# Tuning a minibinder against a Bifidobacterium DUF3592 protein

The target is a DUF3592 domain-containing protein from Bifidobacterium.

Target sequence: MFGASRRRTAACWGTIVRNGRLGGSGTISVTVEFQVNGVVFRFEEPLHMKSSAIKIGPIPVGQRWTPVMEHTDVGDAVVVCFDPANPRNAAMRDNVGGITVE

Starting binder sequence: MKKKSIKMLIEIWVTVEGGRQLLRIDLDKNGRLVDVLFEDKNGKVYITDEEMREEVKEGLEKALKVLDEEPYYFLVEEIRKALKELNQ

Co-folded model of the target and the binder:
């Protein structure tokens, strides 16, 4: 069966409780906390990022990445889509597009 | 103390003695330094610590020498901030 995302038919507000790199040096991710019927759930999700090139004349020397989502700081509210039969299967609605930076 | 949230990642290709090739600078929403990391040709990532501090500084200084301030003044300022924090 495809895609745990197809089962995420419910939505609620969640709160970002952590922002940082996985394992200290890995991909930039957030931990999100939300509640379903008074039960607290948490999940970790890599942030999808968008880029622009950094160039000296025509020569690319690097890139600048920012999240595709507007609000990604600890304390920010985000929309969580989750499977009502299994709320551990959850993701941020607006963390779409771009790519994760490894 | 709470760690600052990362809002921006700056990546610069640099070559330093020892084969380091990618400098990564994590900045918060206010442009303050959160982390500085190097990724070598094998994908191994080093984070800033006492042993790597001088190599991180050298990489940032080389990046400043390559960048033309006029089109990249915002990036030049971010790199200068990172160097200032590393010299503290």
């Amino acid at each position: 069966m495809f895609g745990a995302s197809r089962r995420r038919t419910a939505a609620c507000w969640g709160t970002i409780v952590r922002n940082g790199r996985l394992g200290g040096s890995g991909t930039i991710s957030v931990t999100v906390e939300f509640q379903v019927n008074g039960v607290v759930f948490r999940f970790e999700e890599p942030l999808h990022m968008k880029s622009s090139a950094i160039k000296i004349g025509p020569i690319p020397v690097g890139q600048r990445w920012t999240p595709v989502m507007e609000h990604t700081d600890v304390g920010d509210a985000v929309v969580v889509c989750f499977d009502p039969a299994n709320p551990r299967n959850a993701a941020m609605r607006d963390n779409v597009g771009g790519i994760t930076v490894e | 103390m709470k760690k600052k949230s990362i809002k921006m990642l700056i990546e610069i290709w640099v070559t330093v003695e020892g084969g380091r090739q990618l400098l990564r600078i994590d900045l918060d929403k206010n442009g303050r330094l959160v982390d500085v990391l190097f990724e070598d040709k094998n994908g191994k990532v080093y984070i800033t610590d006492e042993e790597m501090r001088e190599e991180v500084k050298e990489g940032l200084e080389k990046a400043l020498k390559v960048l033309d301030e006029e089109p990249y003044y915002f990036l030049v300022e971010e790199i200068r901030k990172a160097l200032k924090e590393l010299n503290q």

All structures and outcomes described here are computed predictions, with no experimental measurement behind them.

## Round 1: Gly43→Glu

Binder Gly43, in the fourth strand, has no lasting contact with the target. With glutamate there, the modelled interface deteriorates, and the starting design remains the current lead.

Glu43 does not reach the target either, while binder Glu11 loses its side-chain hydrogen bond to target Gln63. The contacts offer no direct explanation, though the fold may need glycine's backbone freedom.

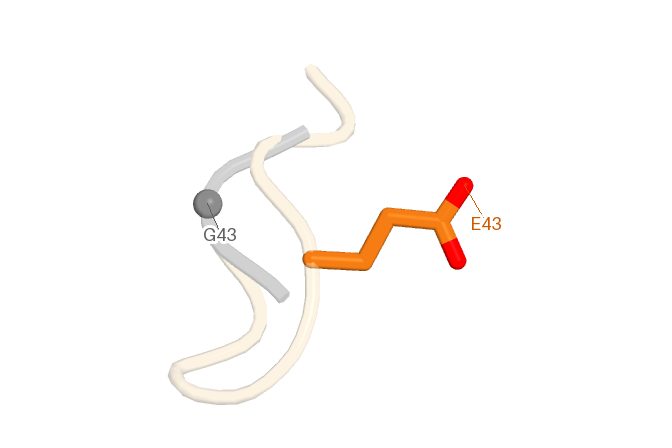
Gly43→Glu, with the old binder laid onto the new pose and no target residue near enough to draw; close-ups show the old side chain in gray, the new in orange and target residues in blue. Each close-up shows one of several predicted models, with close polar atoms joined by dashes; a bond that most other predictions lack is treated as absent in the text.

## Round 2: Leu9→Met/Glu11→Gln

Both positions lie in the binder's first strand, which pairs with a target strand through backbone hydrogen bonds. Leu9 nestles against target Ile28, Trp65 and Val101, and Glu11 hydrogen-bonds to target Gln63 and Trp65. The modelled interface holds about level, so neither substitution is kept.

Met9 additionally reaches target Met49, while Gln11 keeps its side-chain bond to Trp65 but not to Gln63. The strand pairing survives, and the gains and losses may simply cancel.

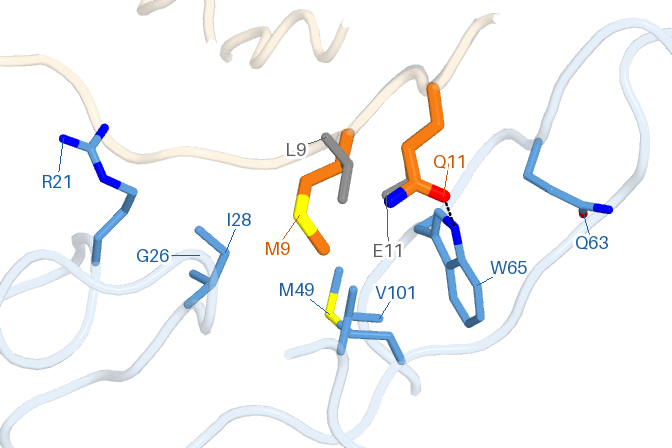
Leu9→Met/Glu11→Gln near target Ile28, Met49, Gln63, Trp65 and Val101.

## Round 3: Ile10→Arg

Binder Ile10, also in the first strand, rests against target Arg64. The modelled interface deteriorates sharply, and the current lead stands.

The variant cannot be placed reliably on the target, so its contacts are unknown. Plausibly, isoleucine suits the hydrocarbon stem of Arg64, whereas arginine brings a repelling positive charge.

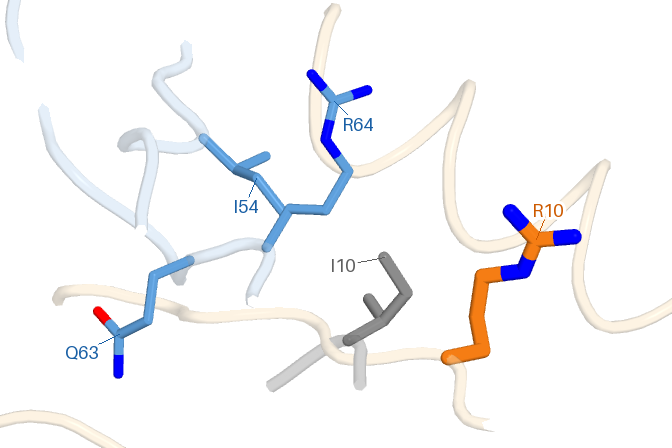
Ile10→Arg laid onto the earlier design's pose, beside target Ile54, Gln63 and Arg64.

## Round 4: Glu11→Gln/Lys29→Asn

Binder Glu11 bonds to target Gln63 and Trp65, and Lys29, in a binder loop, forms a salt bridge with target Asp73. The modelled interface improves, making this variant the current lead.

Gln11 keeps the backbone bond to Gln63 and the side-chain bond to Trp65. Asn29 lies against Asp73 and hydrogen-bonds to it, while binder Lys7 takes over the salt bridge. Binder Leu9 now reaches target Met49, and Ile10 reaches target Ile54. The reorganization around Asp73 may help, but neither substitution is tested alone, so the credit belongs to the pair.

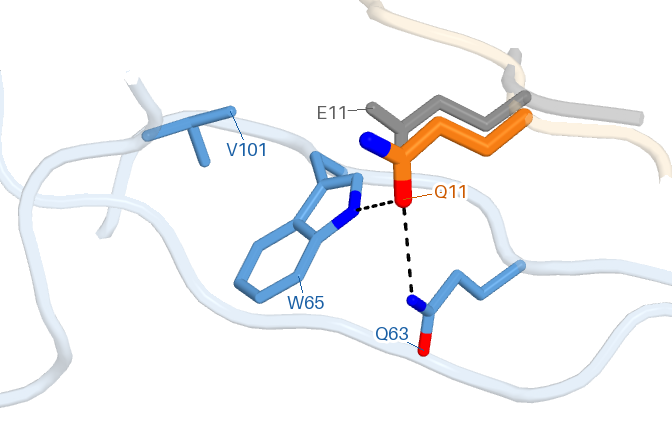
Glu11→Gln beside target Gln63, Trp65 and Val101.

## Round 5: Ile12→Leu/Asp35→Trp

Binder Ile12, in the first strand, only grazes target Val61 and Gly62. Asp35, in the third, makes a salt bridge with target Arg21. A large deterioration of the modelled interface follows, and both substitutions are dropped.

Leu12 meets target Ile54 and Val61, but Trp35 finds no stable partner. Binder Arg24 also ends up near the like-charged Arg21 and lets go of target Gly26. Losing the acidic partner for Arg21 is a plausible cost, although Leu12 may contribute.

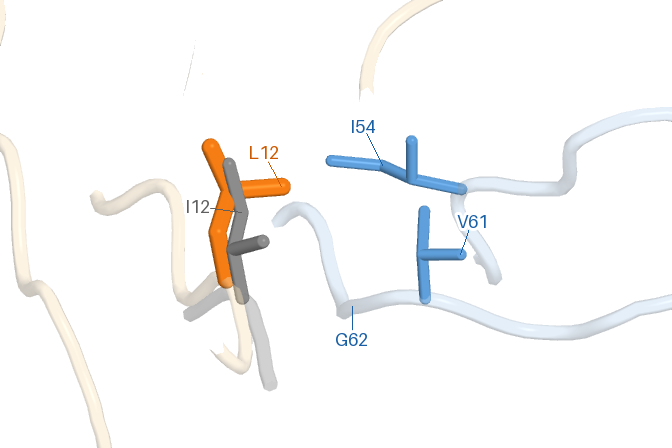
Ile12→Leu near target Ile54, Val61 and Gly62.

## Round 6: Leu9→Phe/Leu37→Arg

Binder Leu9 occupies the hydrophobic patch of target Ile28, Met49, Trp65 and Val101, while Leu37, in the third strand, leans on target Arg21. The modelled interface deteriorates severely, leaving the current lead in place.

Phe9 retains all of leucine's partners. Arg37 puts a positive charge against Arg21, and binder Ile47 loses touch with that residue. Repulsion is a likely cause, though the rigid phenylalanine ring could also fit poorly.

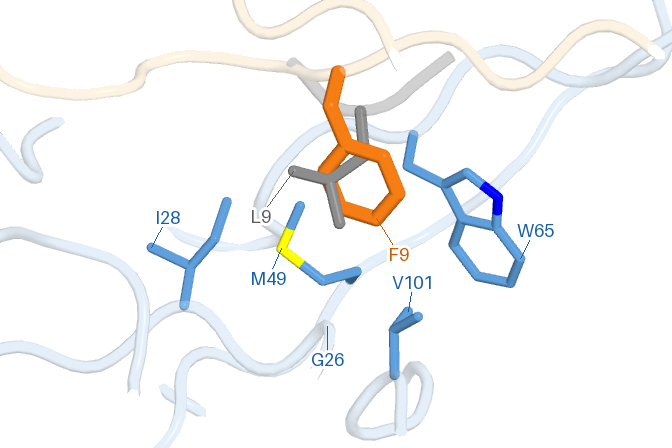
Leu9→Phe among target Ile28, Met49, Trp65 and Val101.

## Round 7: Lys7→Arg/Asp26→Leu

Binder Lys7 pairs with the charge of target Asp73, and Asp26, in the second strand, just brushes target Arg21 and Ile28. Here the modelled interface deteriorates, and the pair is discarded.

Arg7 preserves the salt bridge. Leu26 settles against Arg21 and Ile28, but binder Leu9 loses target Ile28 and Met49. The new leucine may compete with Leu9 for space, and it removes a negative charge near Arg21.

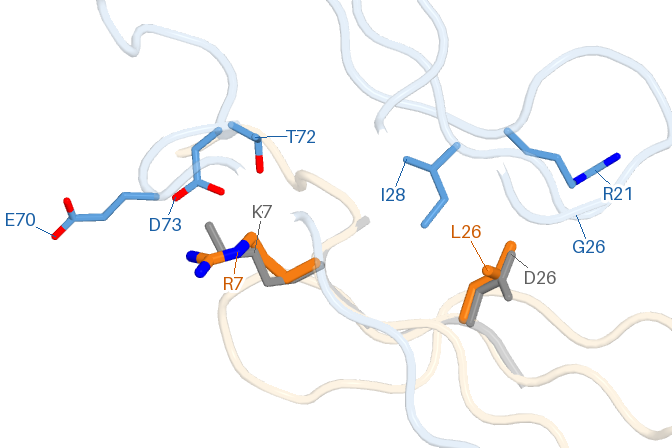
Lys7→Arg/Asp26→Leu with target Arg21, Ile28, Thr72 and Asp73.

## Round 8: Ile12→Val/Ile79→Val

Binder Ile12 skims target Val61 and Gly62, while Ile79, in the second helix, makes no regular target contact. Shortening both causes the modelled interface to deteriorate, so the isoleucines stay.

The valines' contacts are much like the old ones, although binder Asp68 slips off target Ile56. This explains little; the smaller side chains may loosen the binder's own packing.

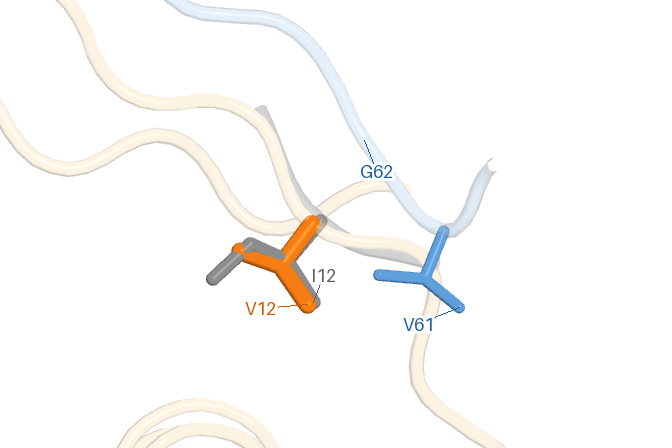
Ile12→Val beside target Val61 and Gly62.

## Round 9: Met8→Glu

Binder Met8, in the first strand, lies across target Arg64 and Thr66. The modelled interface is essentially unchanged, and methionine is retained.

Glu8 still touches Thr66 and forms a salt bridge with Arg64. A charged group must shed water to make such a pair, so the bridge may be worth no more than the packing it replaces.

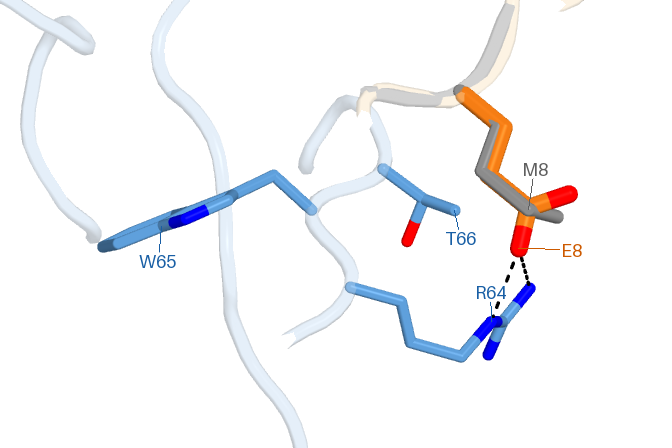
Met8→Glu alongside target Arg64, Trp65 and Thr66.

## Round 10: Ile12→Gln/Asp35→His

Binder Ile12 sits at the fringe of target Val61 and Gly62, and Asp35 balances the charge of target Arg21. The modelled interface deteriorates drastically, and the current lead is unaffected.

No dependable bound arrangement emerges. Glutamine makes a hydrophobic strand position polar, and histidine removes the negative charge facing Arg21. As in round 5, the two positions change together, so their effects cannot be separated.

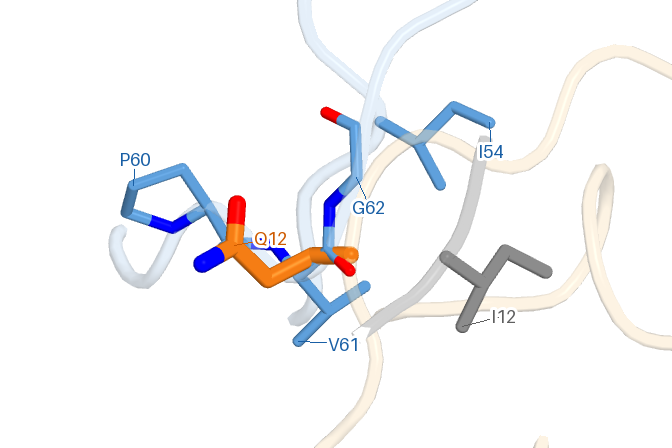
Ile12→Gln laid onto the earlier design's pose, near target Ile54, Pro60, Val61 and Gly62.

## Round 11: Lys7→Arg

The substitution of binder Lys7, the salt-bridge partner of target Asp73, now comes alone. It leaves the modelled interface about where it was and is not adopted.

Arg7 keeps the bridge, although binder Asn29 loses its hydrogen bond to Asp73. Either positive residue seems to serve, which points to Asp26→Leu as the likelier cause of the decline in round 7.

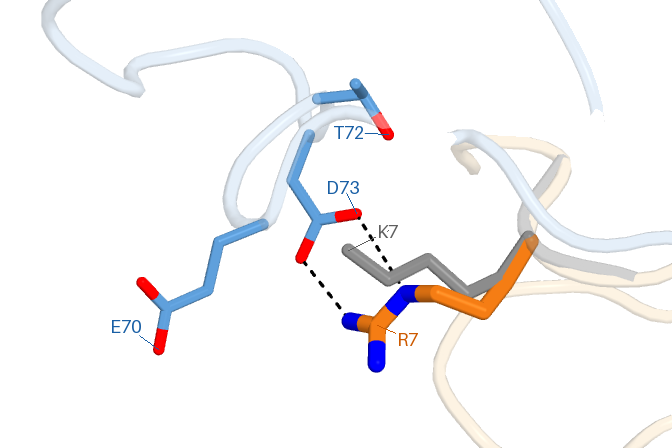
Lys7→Arg near target Glu70, Thr72 and Asp73.

## Round 12: Ile12→Leu/Glu39→Asp

Binder Ile12 has only glancing contact with target Val61 and Gly62, as does Glu39, in the third strand, with the target's terminal Glu102. The result is a deterioration of the modelled interface, and neither change carries forward.

Leu12 reaches target Ile54, while the shorter Asp39 loses touch with the target. These contacts do not clearly explain the outcome. Leucine and aspartate both favor strands less than the residues they replace, which may matter.

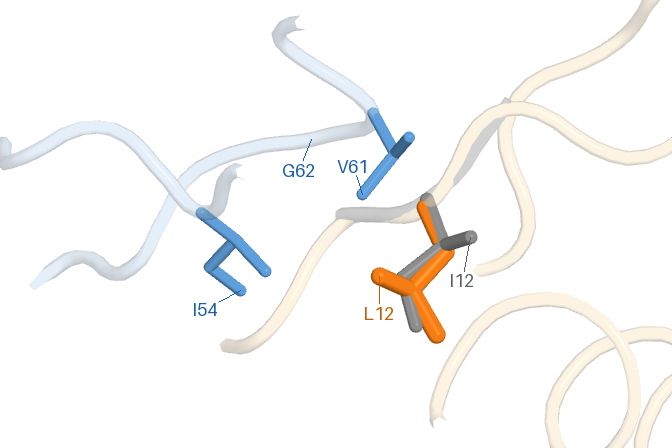
Ile12→Leu with target Ile54, Val61 and Gly62.

## Round 13: Lys2→Pro/Ile12→Met

Lys2, in the binder's opening loop, lightly touches target Val74, and Ile12 borders target Val61 and Gly62. The modelled interface deteriorates markedly, so the current lead stays.

Pro2 has no persistent contact, Met12 remains marginal, and binder Asp68 loses target Ile56. Such small shifts do not account for so large a decline. A stiffened loop or the loss of isoleucine's strand-favoring branched shape could be responsible.

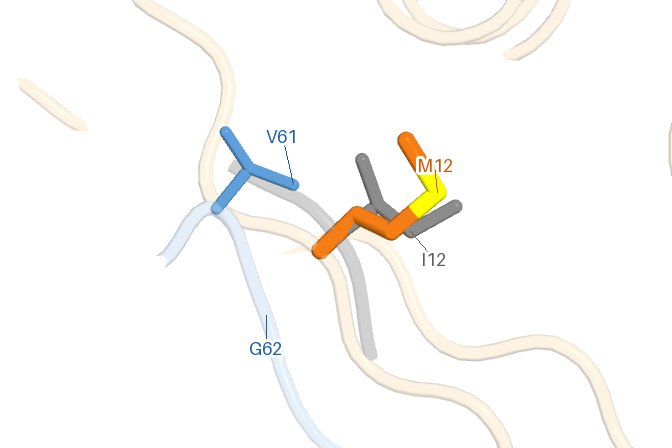
Ile12→Met next to target Val61 and Gly62.

## Round 14: Glu39→Tyr

Binder Glu39 is just within reach of target Glu102. With tyrosine in its place, the modelled interface improves, and the variant becomes the current lead.

Tyr39 lies against Glu102 and hydrogen-bonds to its backbone. Binder Arg24 also gains a bond to that backbone, and Ile12 now meets target Ile54. This single substitution earns the credit, probably because a long, neutral ring with a hydroxyl group suits the target's acidic terminus better than another acid does.

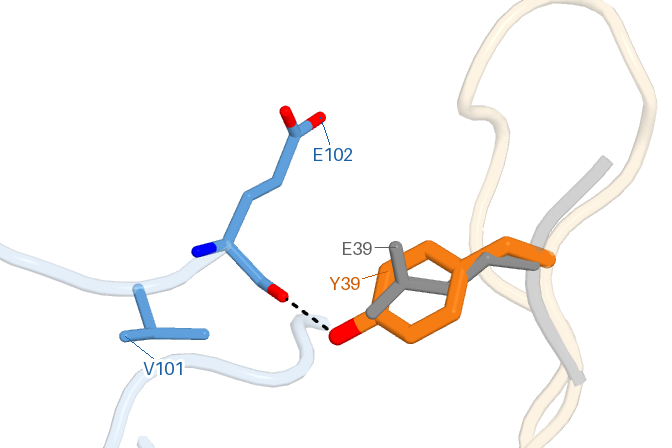
Glu39→Tyr beside target Val101 and Glu102.

## Round 15: Ile12→Pro/Leu67→Ala

Binder Ile12 now rests on target Ile54, and Leu67, in the loop between the helices, grazes target Ile54 and Ile56. The modelled interface deteriorates steeply, and both substitutions are set aside.

Pro12 loses Ile54, and Ala67 falls out of contact. Binder Gln11 no longer lies against target Gln63 and Trp65, and the Lys7 salt bridge disappears. Proline lacks a backbone NH and probably distorts the pairing strand, while alanine may leave a gap.

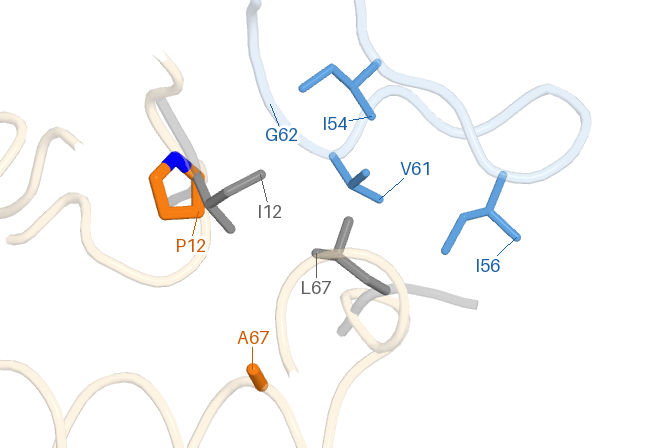
Ile12→Pro/Leu67→Ala near target Ile54, Ile56, Val61 and Gly62.

## Round 16: Gln11→Phe/Asp68→Leu

In the current lead, Gln11 hydrogen-bonds to target Gln63 and Trp65, while the loop residue Asp68 touches target Ile56. With both replaced, the modelled interface deteriorates, and the variant goes no further.

Phe11 keeps the backbone pairing and sits against Trp65, but its ring cannot make glutamine's hydrogen bonds. Leu68, despite being hydrophobic, does not engage Ile56. Either loss could explain the result.

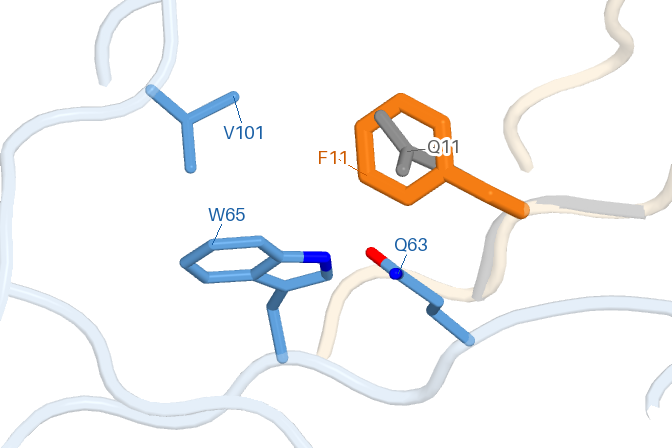
Gln11→Phe with target Gln63, Trp65 and Val101.

## Round 17: Asp68→Lys/Tyr72→Met

Binder Asp68 contacts target Ile56. Tyr72, in the same loop, covers target Ile54 and Ile56 and hydrogen-bonds to the backbone of target Lys55. The modelled interface deteriorates, and the current lead is kept.

Lys68 finds no regular partner, Met72 holds only Ile54, and binder Ile12 loses that residue. Tyrosine's broad ring and hydroxyl probably both matter, though the change at position 68 may share responsibility.

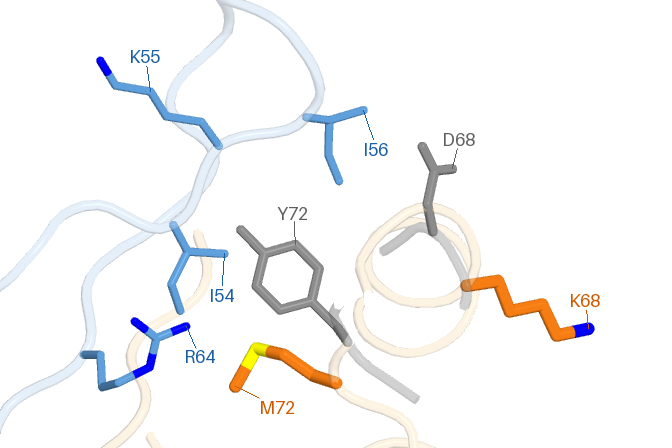
Asp68→Lys/Tyr72→Met near target Ile54, Lys55, Ile56 and Arg64.

## Round 18: Leu22→Ile

Binder Leu22, in the second strand, has no sustained contact with the target. Little changes in the modelled interface, and leucine stays.

Ile22 makes no lasting contact either. A conservative swap outside the contact surface appears to be tolerated.

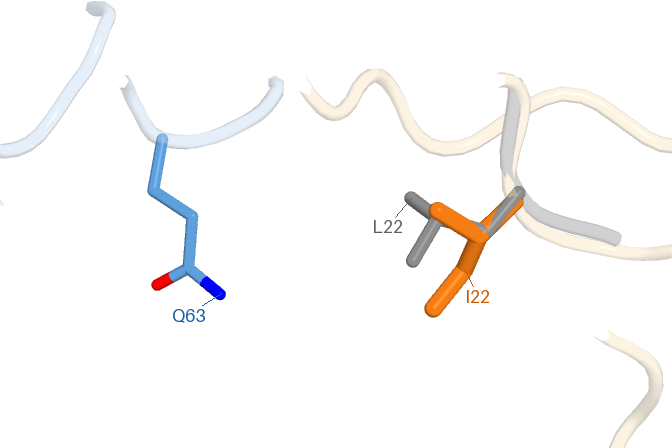
Leu22→Ile with target Gln63.

## Round 19: Leu9→Ile/Arg24→Leu

Binder Leu9 spans target Ile28, Met49, Trp65 and Val101. Arg24, in the second strand, hydrogen-bonds to the backbone at target Gly26 and Glu102. The modelled interface deteriorates greatly, and neither substitution is retained.

Ile9 keeps its backbone bond but loses side-chain contact with Trp65 and Val101. Leu24 cannot make arginine's hydrogen bonds and only brushes target Arg21. Both losses probably count: branching close to the backbone may keep isoleucine from covering the patch that leucine, methionine and phenylalanine all span.

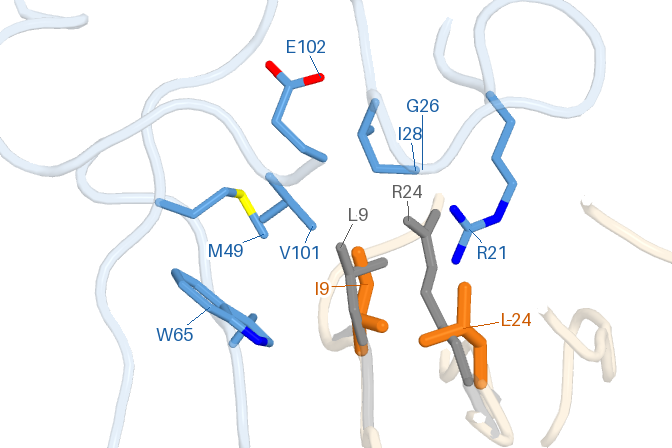
Leu9→Ile/Arg24→Leu among target Gly26, Ile28, Met49, Trp65, Val101 and Glu102.

## What the predictions favor

The best design comes from round 14 and carries Glu11→Gln/Lys29→Asn/Glu39→Tyr. Its modelled interface is confidently predicted and greatly improved over the start.

Final binder sequence: MKKKSIKMLIQIWVTVEGGRQLLRIDLDNNGRLVDVLFYDKNGKVYITDEEMREEVKEGLEKALKVLDEEPYYFLVEEIRKALKELNQ

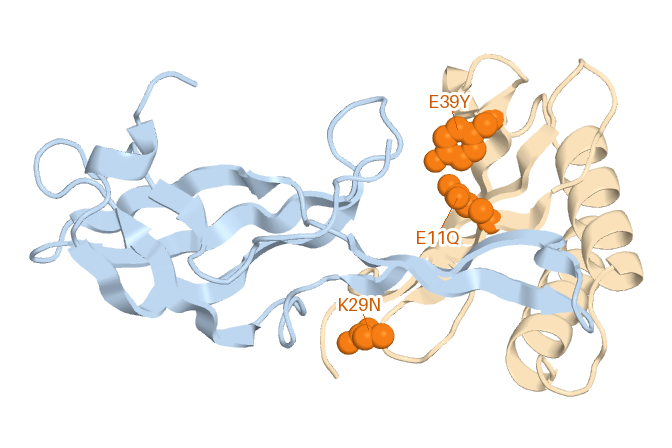
The final complex, with the target in pale blue, the binder in pale orange and side chains that differ from the start as orange spheres.

The predictions favor a binder whose first strand pairs with the target backbone, with binder positions 9, 11 and 13 meeting target Trp65, Gln63 and Val61. Position 9 suits leucine, or perhaps methionine, across the target's hydrophobic patch. Position 11 suits a hydrogen-bonding side chain such as glutamine. Isoleucine is favored at 10 and 12, beside target Ile54, although every unsuccessful replacement at 12 comes with a second substitution.

Around that strand, target Asp73 is well served by a positive residue at binder position 7 and asparagine at 29. Target Arg21 favors aspartate at 35 and an uncharged neighbor such as Leu37. Binder Arg24 and Tyr39 hold the backbone of target Glu102, while binder Tyr72 covers target Ile54 and Ile56.

The predictions argue against positive charges facing target Arg21 or Arg64, proline in the pairing strand, a hydrophobic residue at binder position 26 crowding Leu9, and trading hydrogen-bonding side chains for purely nonpolar ones. Even positions without target contact, such as binder Gly43, call for care.